Scientist: Our target is the putative mRNA interferase YoeB from Bacteroidota, and the site is a largely helical surface with an adjoining strand. The binder is a nanobody.

Target sequence: MYEVVLSKEAIEDYRELKHSHNAAFTKRIDRMLHQLEDTPTQGIGQPEPLKHQRSGYWSRRIDRPNRLVYRIDDETMTVRVESLIGHYED

Starting nanobody: QVQLVEYGGGSVQAGGYLRLSCVASGSIDSFFAIGWYRQAPGKERELVASIDNGVLTKYADSVKGRFTISRDNAKNTVYLQMNSLKPEDTAVYYCAASELPGRGYDYWGQGTQVTVSS

Here is the predicted structure of the unmutated complex.
């Protein structure tokens, strides 16, 4: 299993989204995060690798304006979540 | 600061049942994960069952089909129904919760003893 670690920005994003949205939305976010512990490249939100300046990062769609952006380190078995709010270029 | 309190521990004969309750001092909707661990004498603490903010549950292989975790958000309570109890289920059972992924379990109850006799 991977250890999922949130950056300071990601912690703020996570708390903001859970505060500002309903239970169904927050359940979807938590499900995505639990999937990162087991299968970081597979699951809901259409996980895809990012390119160019964001090479080495992955993205999952939370909703239209928000993306879960993260890095997978297989050597340390760690997934580092960088942000949840906002939309980075493809 | 969130507090967790376990109820429902005790002694029972093999084949019996118990239902543990974990009551939180605040809303359990705010937790990333909440669940039950157990520790038998001389052994390391092990996960028994966990439940996320939705309906996703996880169980140790040794308790699958016998134990059921559930939650009641209105009562800020998580339950562990333990059926078909065996002597090897004897342990102190702890309720535990985490607010965030990757931080481990930040909140722990005091533990409740479960003893299963032959």

Colleague: Every structure and binding outcome we discuss is computed, not measured. Residues are numbered sequentially along each chain, without an antibody scheme. Each round modifies the baseline, meaning the best design so far.

Scientist: The first swap is F32→D, in CDR1. What happens?

Colleague: The starting nanobody has no reliable placement on the target, so F32 has no contacts to name. The variant ranks lower and is just as unsettled. It trades an aromatic ring for a small acid, but no contacts explain the result.

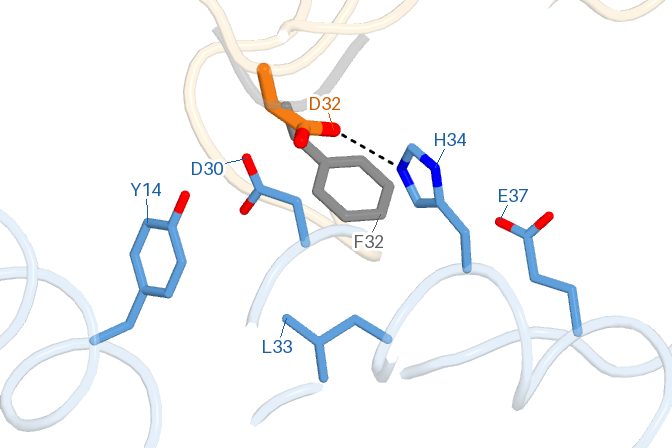
Binder F32→D with target Y14, D30, L33, H34 and E37; the old side chain is gray, the new one orange and target residues blue. In every panel, a dashed line is a polar contact in that particular model; only those that persist from model to model count as bonds in the text.

Scientist: What about F32→D/L56→R/E99→Y, one swap in each CDR?

Colleague: Again, the old residues have no assignable partners. This comes out behind in the prediction. The charge of all three loops changes without producing a dependable pose, so the cause is unclear and the start remains the baseline.

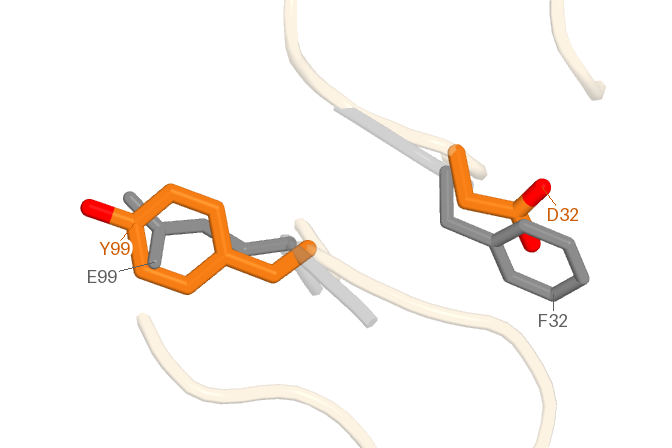
Binder F32→D and E99→Y, with the old binder laid onto the new pose and no target residue close enough to draw.

Scientist: And S30→R/A33→V in CDR1, together with Y105→F in CDR3?

Colleague: These also begin without defined contacts. Predicted affinity rises, and all three enter the baseline. The nanobody now has a credible pose, where R30 grazes target K18 while V33 and F105 make no consistent contact. They might help shape the loops, but no single swap can take the credit.

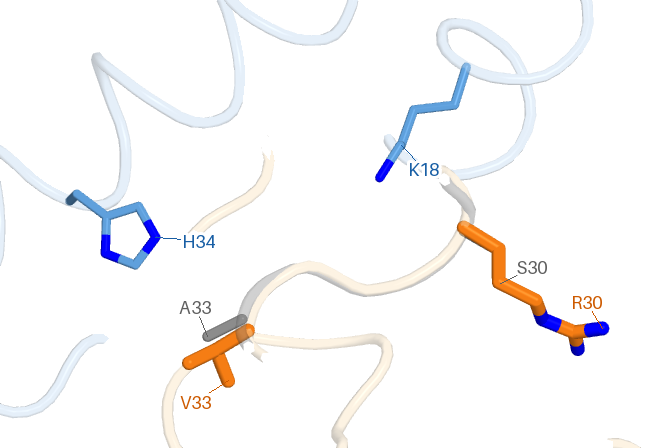
Binder S30→R and A33→V with target K18 and H34.

Scientist: How does L56→S/E99→Y/L100→Y fare?

Colleague: In CDR2, L56 rests against target H34. In CDR3, E99 brushes target Y14, and L100 sits against target I11 and Y14. The combination is computed to be unfavorable, and the pose becomes uncertain. Serine offers less packing surface, and two adjacent tyrosines may be hard to accommodate.

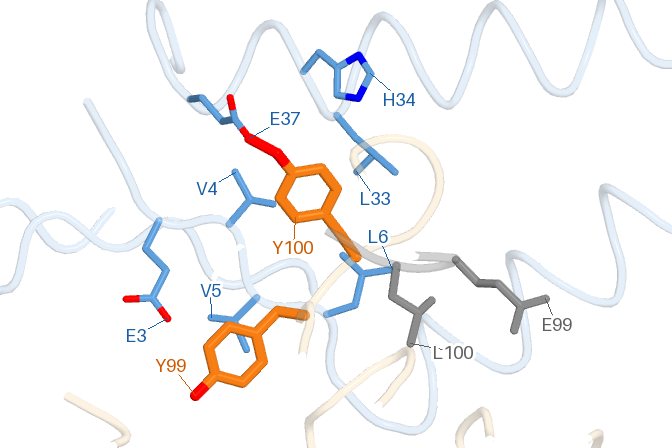
Binder L100→Y and E99→Y with target residues including V4, L6, L33 and H34.

Scientist: What does P101→M do alone?

Colleague: This CDR3 proline lies against target V4 and L6, on the strand. Predicted affinity falls sharply, with no trustworthy placement left. Methionine is also hydrophobic, so I infer that proline's compact ring or its restraint of the backbone matters here.

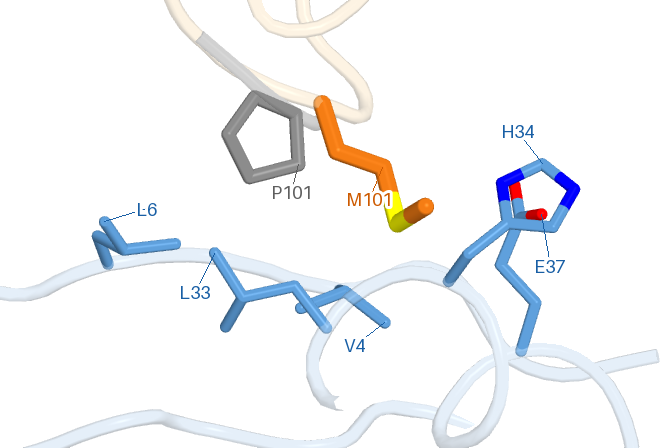
Binder P101→M with target V4, L6, L33, H34 and E37.

Scientist: Next is D29→S/R30→S/F32→K, all in CDR1.

Colleague: Binder D29 and R30 only skim target K18, whereas F32 nestles against target D30, L33 and H34. The variant ranks far lower, and its contacts cannot be assigned. Replacing a well-packed ring with a flexible, charged chain is a plausible cause, though the other swaps may contribute.

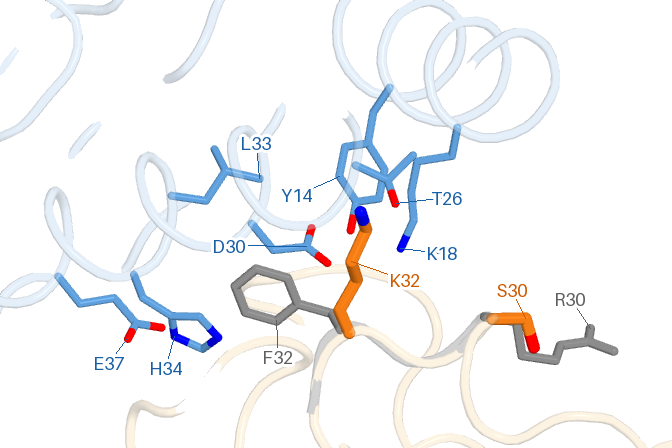
Binder F32→K and R30→S, laid onto the earlier design's pose, with target residues including K18, D30, L33 and H34.

Scientist: And F31→L/L56→I/P101→V?

Colleague: F31 lightly touches target K18, L56 leans on target H34, and P101 covers target V4 and L6. This comes out far behind in the prediction and loses its defined pose. All three positions stay nonpolar, so shape probably matters. Valine, like methionine, lacks the ring that constrains proline's backbone.

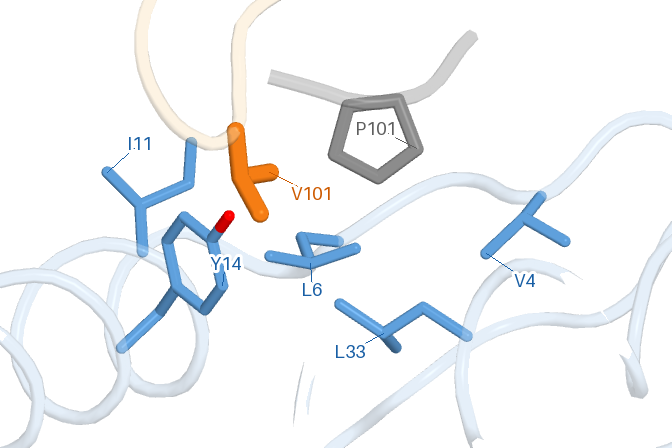
Binder P101→V, laid onto the earlier design's pose, with target V4, L6, I11, Y14 and L33.

Scientist: What about S98→K, near the start of CDR3?

Colleague: S98 has no regular partner on the target. The swap is computed to be favorable and joins the baseline. K98 has no such partner either, so contacts don't explain the gain. An effect on loop conformation or overall charge is possible.

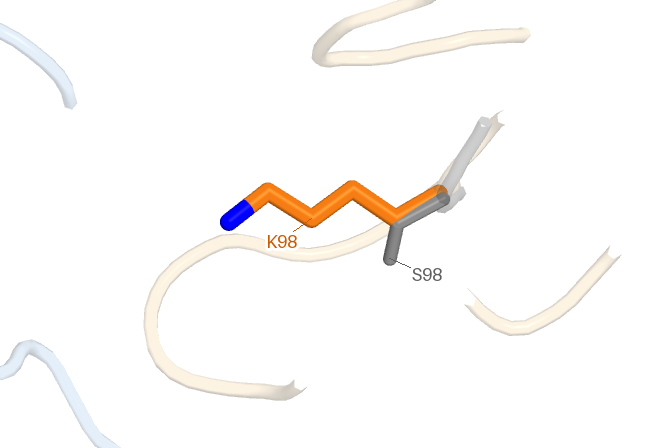
Binder S98→K, with no target residue close enough to draw.

Scientist: Two positions along, what does L100→R do?

Colleague: L100 still lies against target I11 and Y14. Predicted affinity falls steeply, and the nanobody no longer docks convincingly. That aliphatic and aromatic patch probably offers little compensation for stripping water from a charged arginine.

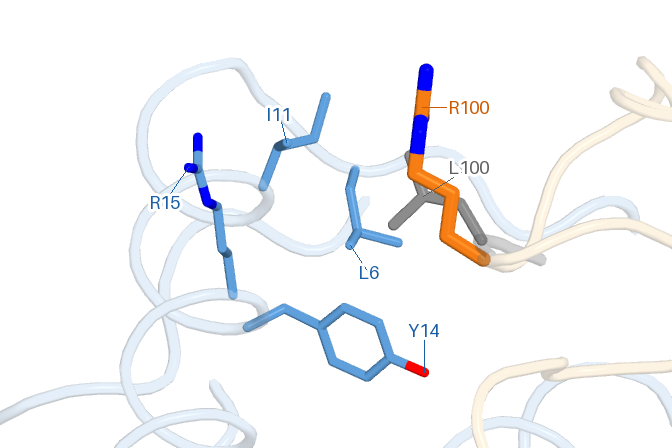
Binder L100→R with target L6, I11, Y14 and R15.

Scientist: Staying in CDR3, how about P101→R/G102→F?

Colleague: In this baseline, P101 fits against target V4, L6 and L33, while G102 grazes target E3, V4 and E37. The pair ranks much lower, with an unresolved pose. Arginine brings charge to a hydrophobic patch, and phenylalanine adds bulk where glycine allows a close approach. Either could dislodge the loop.

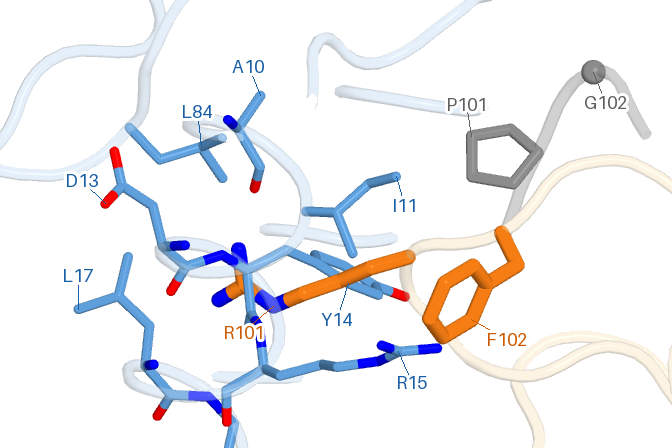
Binder P101→R/G102→F, laid onto the earlier design's pose, with target residues including I11, Y14, R15 and K18.

Scientist: What comes of F32→H/L100→Y/G102→Q?

Colleague: F32 contacts target D30, L33 and H34; L100 meets target I11 and Y14; and G102 skims target E3, V4 and E37. The set is computed to be strongly unfavorable, leaving no reliable contacts. It may suffer from polar groups at two packing positions, from losing glycine's flexibility, or both.

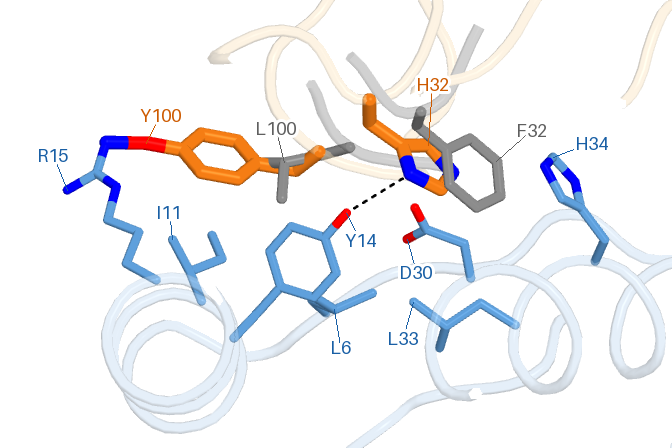
Binder F32→H and L100→Y with target residues including I11, Y14, D30, L33 and H34.

Scientist: And F32→L/L100→W?

Colleague: The old partners are the same: target D30, L33 and H34 for F32, and target I11 and Y14 for L100. Predicted affinity falls a long way, and the placement is doubtful. Hydrophobicity alone seems insufficient. Leucine lacks the flat ring and tryptophan may be too large, though this round cannot separate the two.

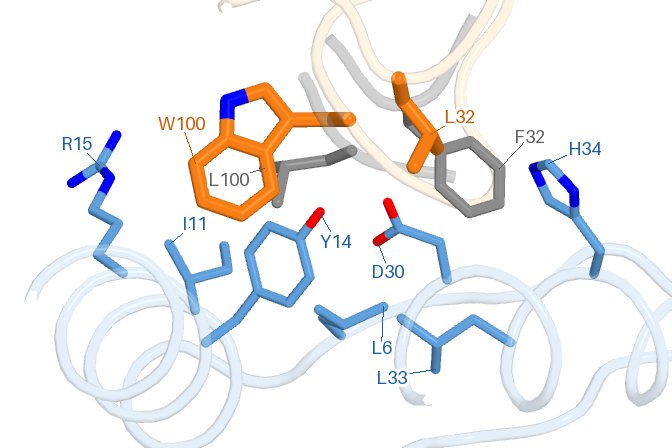
Binder F32→L/L100→W with target residues including I11, Y14, D30, L33 and H34.

Scientist: What happens with E99→Q?

Colleague: E99 forms a salt bridge with target R15 in this baseline. The variant comes out behind in the prediction. Q99 merely brushes target Y14, although binder R103 gains packing and a salt bridge with target E3. Glutamine is nearly the same size as glutamate, which suggests the negative charge is what counts.

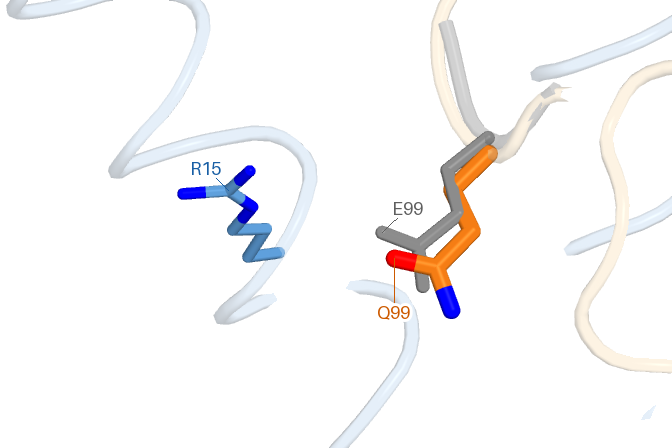
Binder E99→Q with target R15.

Scientist: How about D52→P/L100→F?

Colleague: D52, in CDR2, touches target H34 and hydrogen-bonds to it, while L100 lies on target I11 and Y14. Predicted affinity rises sharply, and both swaps enter the baseline. P52 keeps the packing without that hydrogen bond, and F100 keeps leucine's partners. Meanwhile, the backbone of binder F32 gains a hydrogen bond to target H34, and binder V55 settles against target R31 and H34. Proline may hold CDR2 in a helpful shape, and phenylalanine may cover its nonpolar patch more fully, but neither is tested alone.

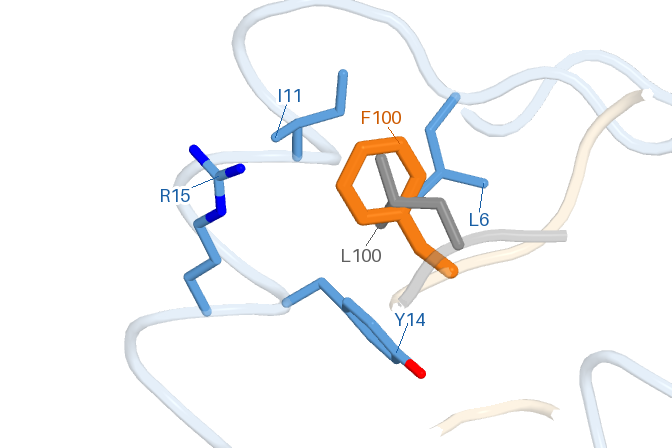
Binder L100→F with target L6, I11, Y14 and R15.

Scientist: Next comes F31→Q/G54→D/E99→L.

Colleague: Binder F31 now grazes target D30, and G54 skims target K27 and R31. E99 has its salt bridge to target R15 and a backbone hydrogen bond to target Y14. This ranks far lower, with no settled pose. Leucine cannot make the salt bridge, consistent with the glutamine result. Aspartate might seem suited to the two basic neighbors, but that turn may need glycine.

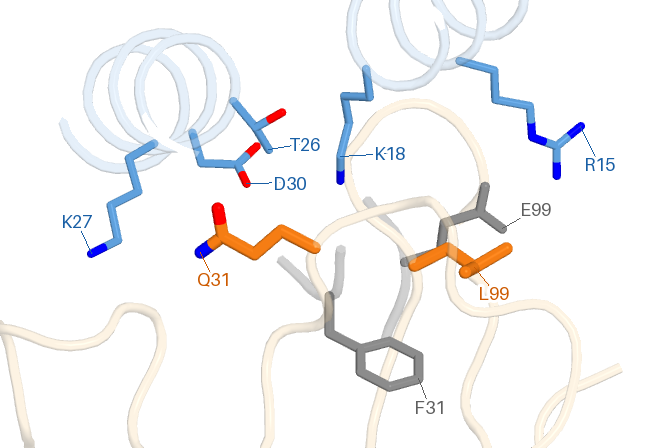
Binder E99→L and F31→Q, laid onto the earlier design's pose, with target R15, K18, T26, K27 and D30.

Scientist: And V33→S/N53→Q/G54→Q?

Colleague: V33 lightly contacts target H34, as G54 does target K27 and R31. N53 sits against target K27 and D30, hydrogen-bonding to the latter. The variant comes out far behind in the prediction and cannot be placed reliably. Two longer side chains could crowd CDR2 against the helix, while serine could weaken the support for CDR1.

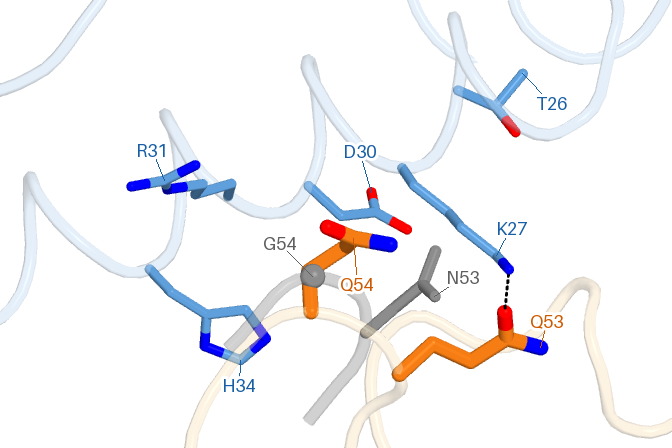
Binder N53→Q and G54→Q with target T26, K27, D30, R31 and H34.

Scientist: What does R30→S do by itself?

Colleague: Binder R30 hydrogen-bonds through its backbone to target K18. Predicted affinity is about unchanged, and the baseline keeps arginine. Serine makes the same bond, probably because it needs no particular side chain. That hints that the other swaps drive the loss in D29→S/R30→S/F32→K, although the baseline differs.

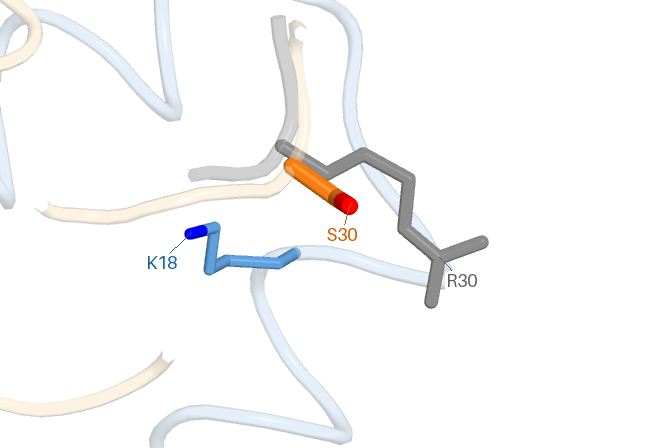
Binder R30→S with target K18.

Scientist: How does P52→A/N53→V fare?

Colleague: P52 rests on target H34, and N53 meets target K27 and D30, with its hydrogen bond to the aspartate. The pair is computed to be highly unfavorable. Both new residues keep those packing partners, but valine cannot make the side-chain hydrogen bond. Binder F32 also loses its backbone bond to target H34, and V55 leaves target R31 and H34, while L56 moves onto that histidine. The contacts gained with D52→P/L100→F thus disappear, suggesting that CDR2 geometry helps sustain them.

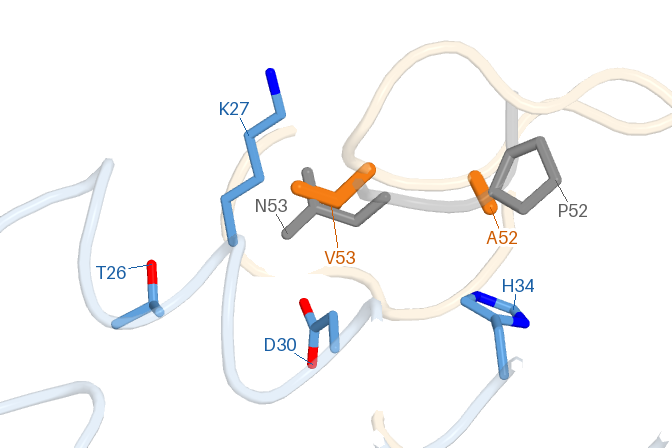
Binder P52→A/N53→V with target T26, K27, D30 and H34.

Scientist: And R103→T, in CDR3?

Colleague: R103 lies against target E3 and forms a salt bridge with it. The variant ranks about level, so the baseline stays. T103 has no lasting target contact, but binder R30 gains hydrogen bonds to the backbone of target K18 and H21 and packs against target N22. These may compensate, or the salt bridge may simply contribute little.

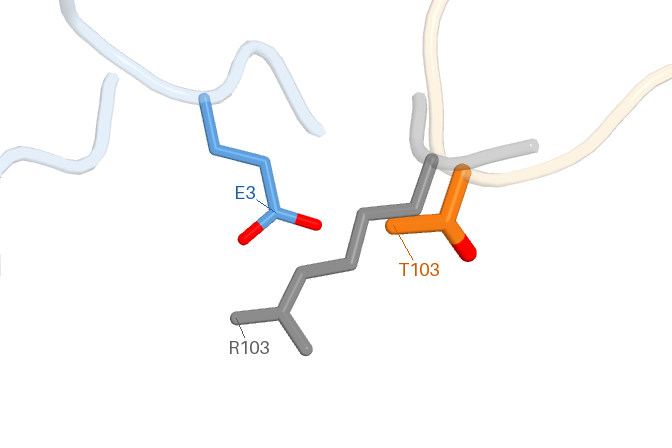
Binder R103→T with target E3.

Scientist: Which design is best overall?

Colleague: The one carrying S30→R/A33→V/D52→P/S98→K/L100→F/Y105→F. It ranks far higher than the start, and its interface is predicted with confidence.

Final nanobody: QVQLVEYGGGSVQAGGYLRLSCVASGSIDRFFVIGWYRQAPGKERELVASIPNGVLTKYADSVKGRFTISRDNAKNTVYLQMNSLKPEDTAVYYCAAKEFPGRGFDYWGQGTQVTVSS

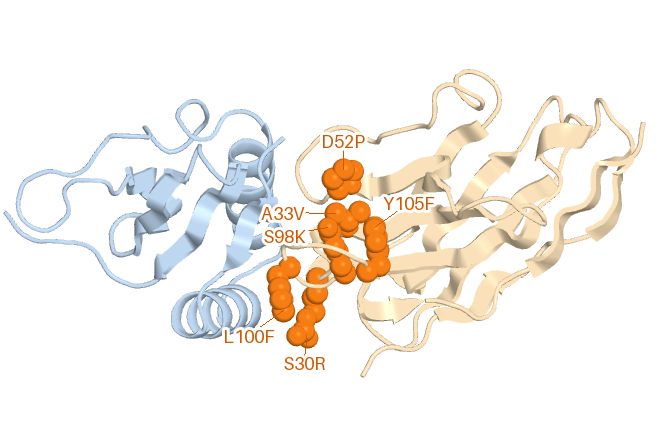
The whole final complex, with the target pale blue, the binder pale orange and side chains that differ from the start as orange spheres.

Scientist: So what does this target want from a binder?

Colleague: The predictions favor closely fitted nonpolar side chains at the center: F32 on target D30, L33 and H34, F100 on target I11 and Y14, and P101 on target V4, L6 and L33. Beside them, the small G102 makes a backbone-to-backbone hydrogen bond with target V4. In CDR2, they favor a rigid P52 against target H34, V55 against target R31 and H34, and a short polar N53 bonded to target D30. Several of these preferences rest on grouped swaps or on contacts alone.

Charge matters selectively. The predictions favor an acid at binder position 99, facing target R15, and lysine over serine at 98, for unclear reasons. Binder R30 and R103 each tolerate a small polar replacement. Framework R71 sits near the like-charged target K27, a possible repulsion that remains untested.

They argue against arginine at binder position 100, replacing P101 or neutralizing E99. With less certainty, they also discourage changing F32 or putting larger side chains at G54 and G102.